Researcher: Which surface does this nanobody cover on its target, a PIN domain-containing protein from the TACK group?

The target sequence is MALLENDTIFAYLNEYDPNHATAERIFQKLEKGDIQVEISSVSLIEMELIYRSEKMEDKLLKHLAAVAALPNVKYIALTPDVAVASVYLRQTLNLTFFDSHYAATALNLDRTIISFDKAYDKVPGLTRIKPDTI

The starting nanobody is EVQLVESGGGLVQPGGSLTLSCAASGSIFSILISAWYRQAPGKKRELVAGINNGGKTNYMDSVKGRFTISRDNAKNSVYLQMNSLRAEDTAVYYCTALASSRDRPGLHLYWGQGTLVTVSS

The predicted pose of the binder on its target:
Amino acid sequence: MALLENDTIFAYLNEYDPNHATAERIFQKLEKGDIQVEISSVSLIEMELIYRSEKMEDKLLKHLAAVAALPNVKYIALTPDVAVASVYLRQTLNLTFFDSHYAATALNLDRTIISFDKAYDKVPGLTRIKPDTI
Amino acid sequence: EVQLVESGGGLVQPGGSLTLSCAASGSIFSILISAWYRQAPGKKRELVAGINNGGKTNYMDSVKGRFTISRDNAKNSVYLQMNSLRAEDTAVYYCTALASSRDRPGLHLYWGQGTLVTVSS
Repeated sequence: MALLENDTIFAYLNEYDPNHATAERIFQKLEKGDIQVEISSVSLIEMELIYRSEKMEDKLLKHLAAVAALPNVKYIALTPDVAVASVYLRQTLNLTFFDSHYAATALNLDRTIISFDKAYDKVPGLTRIKPDTI
Repeated sequence: EVQLVESGGGLVQPGGSLTLSCAASGSIFSILISAWYRQAPGKKRELVAGINNGGKTNYMDSVKGRFTISRDNAKNSVYLQMNSLRAEDTAVYYCTALASSRDRPGLHLYWGQGTLVTVSS
């Protein structure tokens, strides 16, 4: 069971995203139960911050509710150990704020992440699954 | 219980060399990343050098070319070779590791208790 990164969720929620078709295929498999994924609680916070900064608050409730209603998803709460690991990964690997949280979360789970972002390839012990291969 | 033990600190003259060692306890079985931090009195703790499980290294600018981090997986140990030491290198040096342990589930950050390096005439 892999951690689903927000980049794939955003590609699904925005029909004009260049990766929308890839994300849509993944979410069809998720709806059918062909795959199961994990989503970090930090992903929901990132979504809110992005929607506020992009002045998309009018869509926020609808999109959060849609994500919360997804079947075959396990939500992962942030723990203190993951928070500490995220800071360490940021310092030692130069990951960005949210990337470090998702990497630390996945390392404490099945050590796999679904993401378009090549930055995860530099994280030791973490396997990135390209969304177009799902 | 102490999970990481530093050794090799001491008093050395400018231009001298020291090798710091960090021995991980047998309960630590998988180190993904290890790093040395240092802290001089009244200063911020700073990352000195890091090494991952594939041997890739990184260094702070002021130590590049003078310090070398390495690891020995068979001995479950991490080393910092410090050459051309300067007074500004005086600090307590801490070994760290992001690792798995047999004692508890999950990935955790471990810190040593520190070893003092003093560079003075």

Modeller: It covers a largely helical patch, including target V84, A85, Y88, L89, T92 and L107, and reaches P124 on a target loop. Numbering is sequential along each chain, without an antibody scheme. Every structure here, like every gain, loss or unchanged result, is computed rather than measured.

Researcher: The first round is L98→Y in CDR3, where leucine rests against target A85, Y88 and L89. What happens?

Modeller: Predicted affinity is about the same, so the start remains the working design. Tyrosine meets the same residues, although binder L32 loses contact with target L107. The site seems to accept a larger side chain without rewarding it.

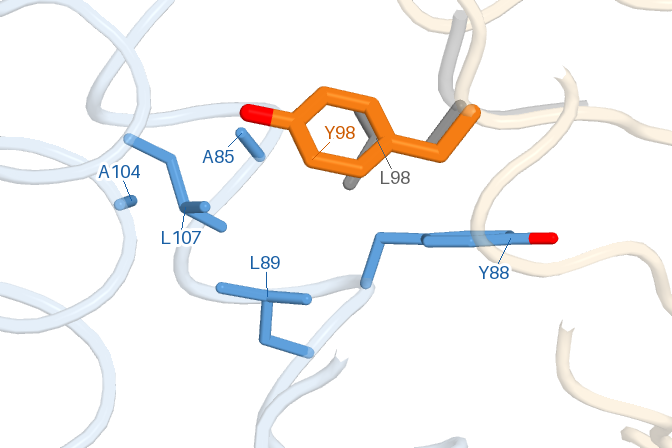
L98→Y beside target A85, Y88 and L89, with the old side chain gray, the new one orange and target residues blue. Each close-up shows one of several predicted models, with close polar atoms joined by dashes; some don't hold up in repeat predictions, and the text doesn't count them.

Researcher: And L98→T, replacing that same leucine?

Modeller: That is a far poorer predicted binder, and it cannot be placed reliably on the target. Since leucine and tyrosine both serve, threonine probably lacks the bulk to cover this hydrophobic patch.

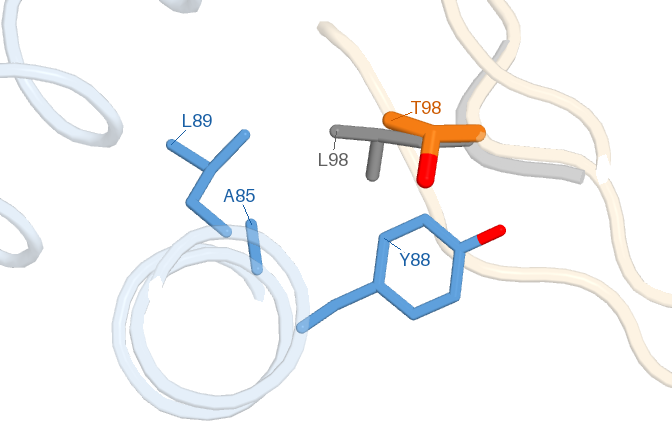
L98→T laid onto the earlier design's pose, with target A85, Y88 and L89.

Researcher: What about N53→Y with L107→Y? Binder N53 grazes target P124, while binder L107 lies against target L107 and makes a backbone hydrogen bond with target N108.

Modeller: The pair is expected to reduce affinity and is dropped. No dependable binding arrangement emerges. Either ring might crowd the interface, but their effects cannot be separated.

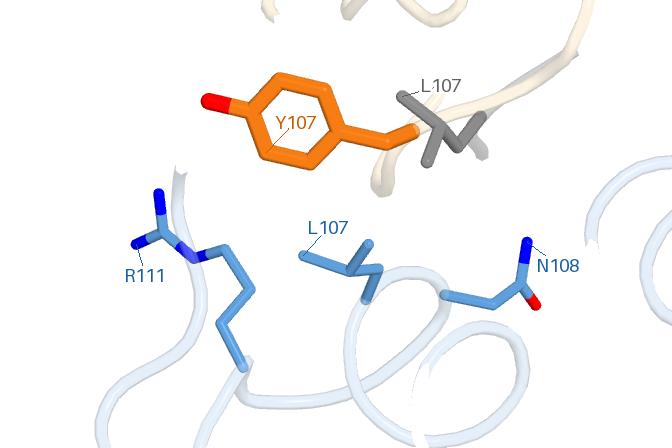
Binder L107→Y near target L107, N108 and R111.

Researcher: In CDR1, S34 only brushes target Y88. What does S34→N do?

Modeller: It gives a poorer predicted binder, so serine stays. Asparagine has the same marginal contact with Y88, which leaves the loss unexplained.

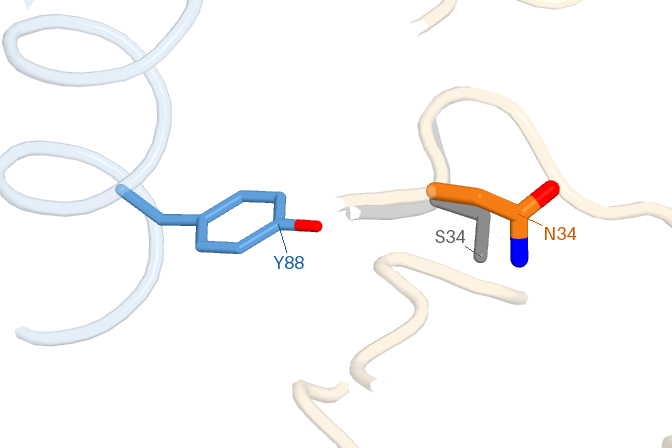
S34→N beside target Y88.

Researcher: In CDR2, N52 sits against target P124. How does N52→T fare?

Modeller: It is expected to enhance affinity greatly, and this becomes the working design. Threonine still contacts P124, so no new partner explains the gain. Its methyl group may suit the nonpolar proline ring better than asparagine's amide does.

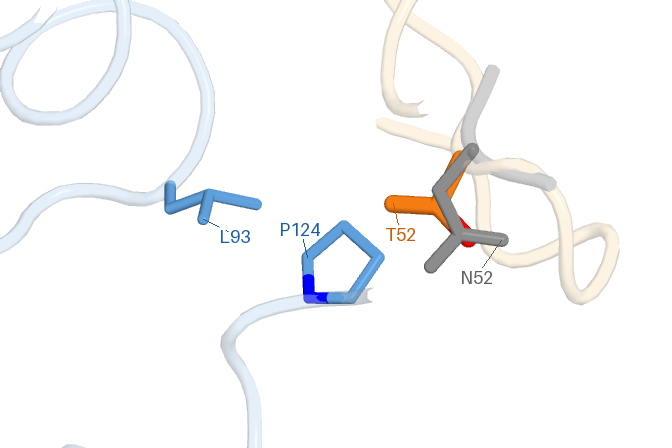
N52→T with target L93 and P124.

Researcher: Binder A35 touches target Y88 and hydrogen-bonds to it through the backbone. What follows from A35→V?

Modeller: The variant is a much poorer predicted binder, and alanine is retained. Valine keeps those interactions and reaches target T92, while binder L32 gains target P124 and binder S100 hydrogen-bonds to target R111. These added contacts don't explain the loss; perhaps a branched side chain strains the close fit around Y88.

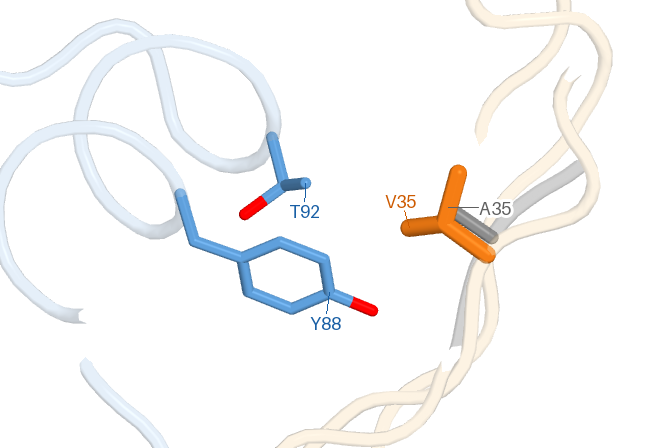
A35→V with target Y88 and T92.

Researcher: What about L32→H, where the CDR1 leucine leans on target L107?

Modeller: This mutation is expected to reduce affinity sharply and is set aside. The variant's placement is uncertain, but a polar imidazole is plausibly a poor substitute in a contact between leucines.

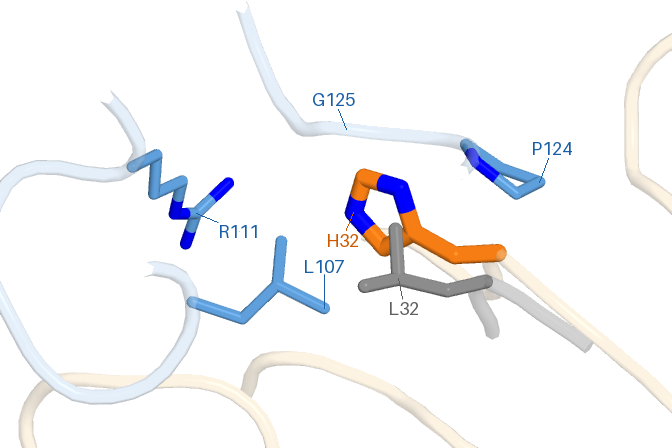
L32→H among target L107, R111, P124 and G125.

Researcher: Binder T52 contacts target P124. What does T52→W change?

Modeller: Predicted affinity holds about level, so threonine stays. Tryptophan keeps P124 and extends to target L93. Both residues offer nonpolar surface that asparagine lacks, which may matter more here than size.

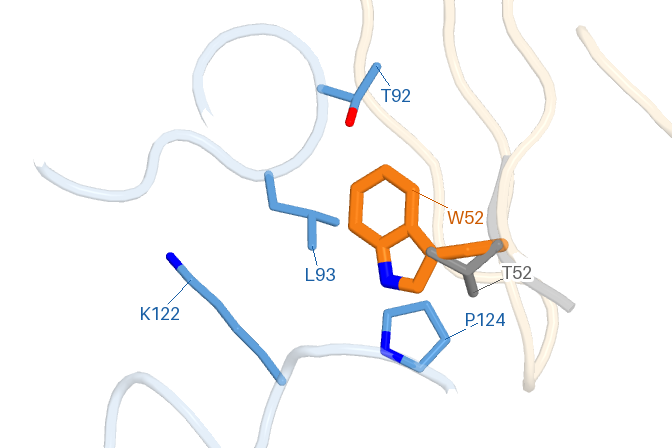
T52→W with target T92, L93, K122 and P124.

Researcher: And S34→V, at the binder serine that skims target Y88?

Modeller: A poorer predicted binder results, and it is not kept. Valine hardly reaches Y88 either, although binder N58 gains a hydrogen bond to the backbone of target T92. The cost may lie within the nanobody, since the contacts don't account for it.

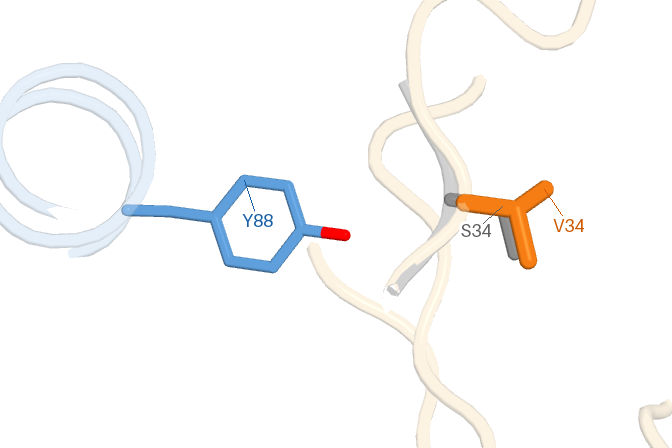
S34→V beside target Y88.

Researcher: G54 in CDR2 has no lasting contact with the target. What comes of G54→D?

Modeller: Expected affinity is essentially unchanged, and glycine remains. Aspartate finds no steady partner either and probably faces solvent.

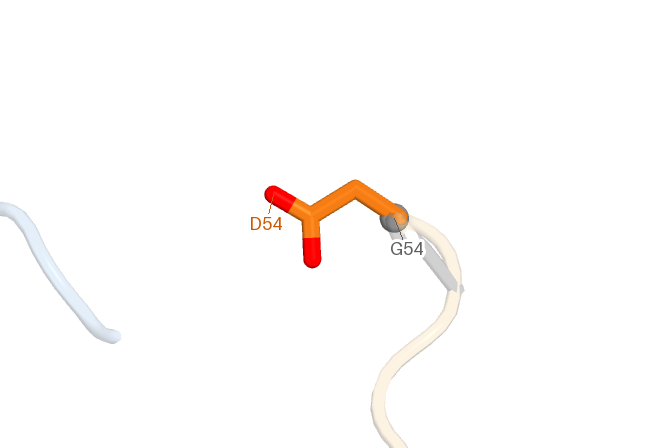
G54→D, with no target residue close enough to draw.

Researcher: Take S34→P with L109→I. Binder S34 is at the fringe of target Y88, and binder L109 covers target V84 and Y88.

Modeller: Together they make a far poorer predicted binder, so neither is kept. Both positions retain their contacts and binder L32 gains target P124, but binder L98 loses target A85 and binder H108 loses its hydrogen bond to target D81. Proline may distort the backbone, or isoleucine may shift CDR3; this round cannot tell which.

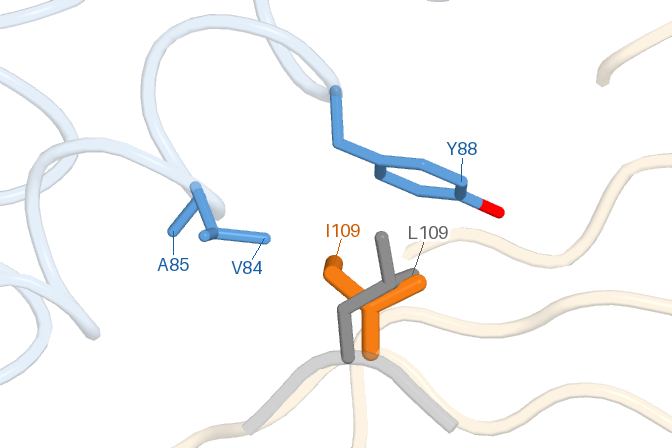
L109→I with target V84, A85 and Y88.

Researcher: How about L32→H with L109→D? The first binder leucine meets target L107, the second target V84 and Y88.

Modeller: They are expected to reduce affinity greatly, and both leucines stay. There is no trustworthy model of the contacts. Burying aspartate against hydrophobic residues is likely costly, but L32→H alone already causes a large predicted loss, so aspartate's share is unknown.

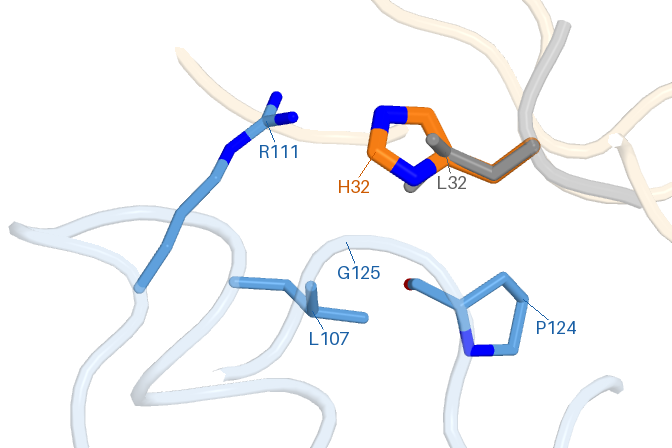
L32→H laid onto the earlier design's pose, with target L107, R111, P124 and G125.

Researcher: What of S30→E with L107→V? Binder S30 has no steady partner, while binder L107 touches target L107 and has its backbone hydrogen bond with target N108.

Modeller: This is a better predicted binder, and both mutations enter the working design. E30 forms a salt bridge with target R111. V107 keeps the backbone bond but loses the leucine contact, and binder L32 gains target P124. The charge pairing is a plausible cause, though neither mutation is assessed alone.

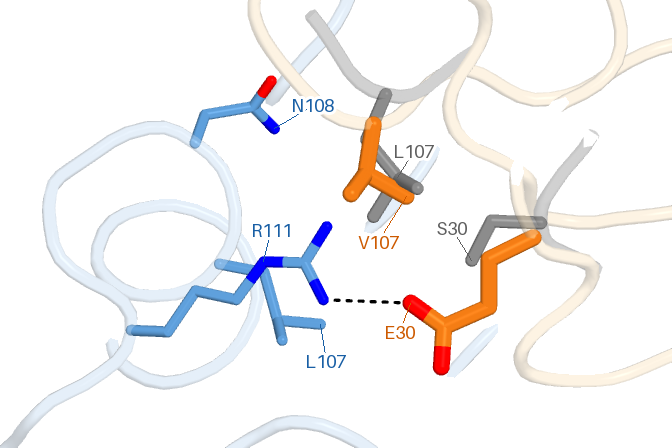
Binder S30→E and L107→V with target L107, N108 and R111.

Researcher: And S34→M, where the binder's serine still only grazes target Y88?

Modeller: Methionine is expected to enhance affinity and is carried forward. It scarcely contacts Y88, but binder N58 now hydrogen-bonds to the backbones of target Q91 and T92. The T92 bond also appears with valine, so it is not sufficient by itself. A long, flexible, nonpolar side chain may settle the nanobody's interior in a way that polar asparagine and branched valine cannot.

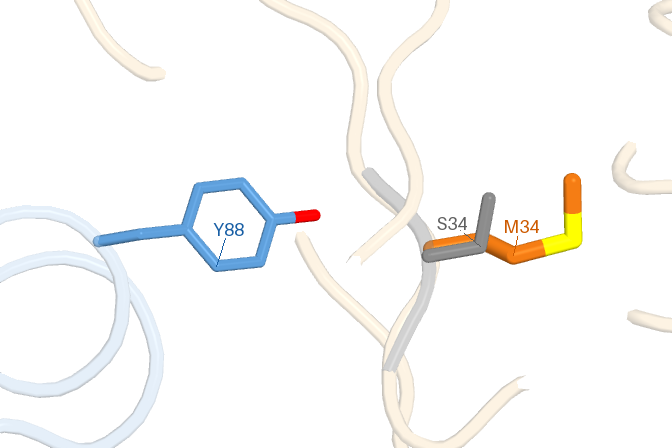
S34→M beside target Y88.

Researcher: Binder V107 has just its backbone hydrogen bond with target N108. What does V107→D do?

Modeller: It is a comparable predicted binder, so valine stays. Aspartate forms a salt bridge with target R111 and touches target L107, with a bond between their backbones replacing the one to N108. Binder L32 gains target R111 and G125, and binder S100 hydrogen-bonds to R111. However, binder L98 loses target L89, and binder H108 no longer nestles against target D81. The gains and losses may cancel.

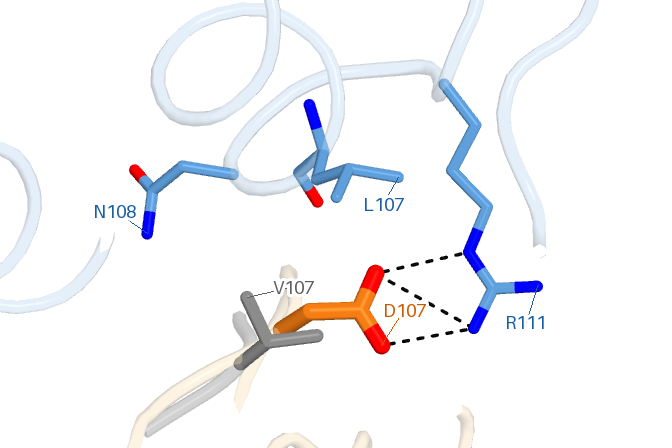
Binder V107→D with target L107, N108 and R111.

Researcher: What about N53→S with V107→L? Binder N53 lightly touches target P124, and V107 has that backbone bond with target N108.

Modeller: Predicted affinity hardly moves, and the working design stands. Serine still only brushes P124, while leucine keeps the bond and regains target L107. This hints that E30 matters more than V107 in their joint gain, although N53→S clouds the comparison.

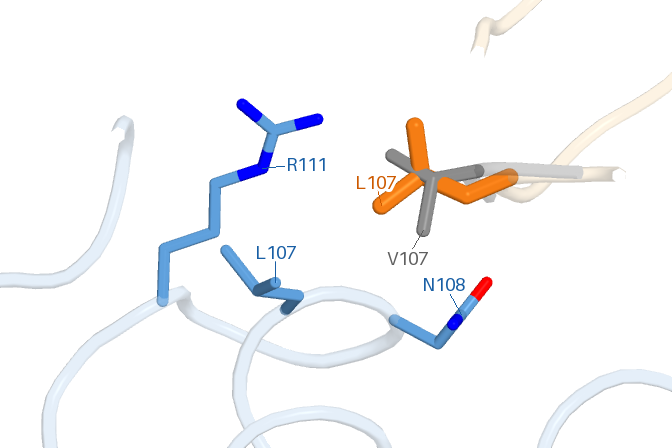
Binder V107→L with target L107, N108 and R111.

Researcher: Which design is best overall?

Modeller: The one carrying S30→E, S34→M, N52→T and L107→V, a far better predicted binder than the start, with a confidently modelled interface.

Its sequence is EVQLVESGGGLVQPGGSLTLSCAASGSIFEILIMAWYRQAPGKKRELVAGITNGGKTNYMDSVKGRFTISRDNAKNSVYLQMNSLRAEDTAVYYCTALASSRDRPGVHLYWGQGTLVTVSS

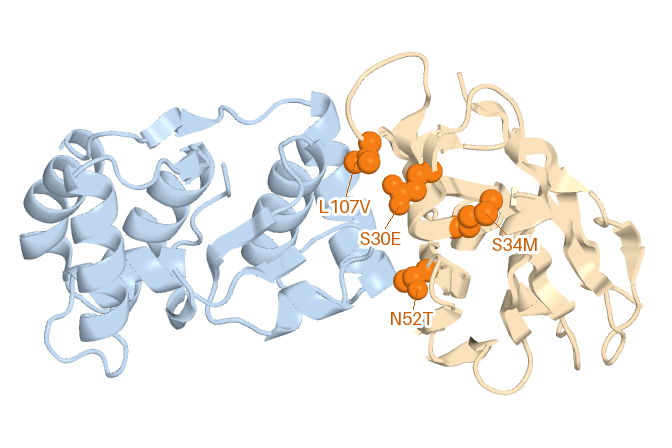
The whole final complex, target pale blue and binder pale orange, with side chains that differ from the start as orange spheres.

Researcher: What does this target want from a binder?

Modeller: The predictions favor a close, mostly hydrophobic fit around target Y88, made by binder I33, A35, Y37, T96, L98 and L109. Binder L47 covers target Q91 and T92, while binder Y37, N58 and H108 add hydrogen bonds along that helix.

On the binder, they favor small alanine at 35, leucine at 32, a bulky residue such as leucine or tyrosine at 98, and some nonpolar surface at 52 facing target P124. Methionine at 34 seems to help indirectly, and glutamate at 30 probably helps by pairing with target R111. Binder position 107 appears to accept valine, leucine or aspartate, and 54 tolerates aspartate.

They argue against threonine at 98, valine at 35, histidine at 32, and asparagine or valine at 34. Proline at 34, tyrosine at 53 or 107, and isoleucine or aspartate at 109 are suspect, but appear only in paired mutations. Extra contacts alone do not assure a better predicted binder, so the fit around target Y88 is worth preserving first.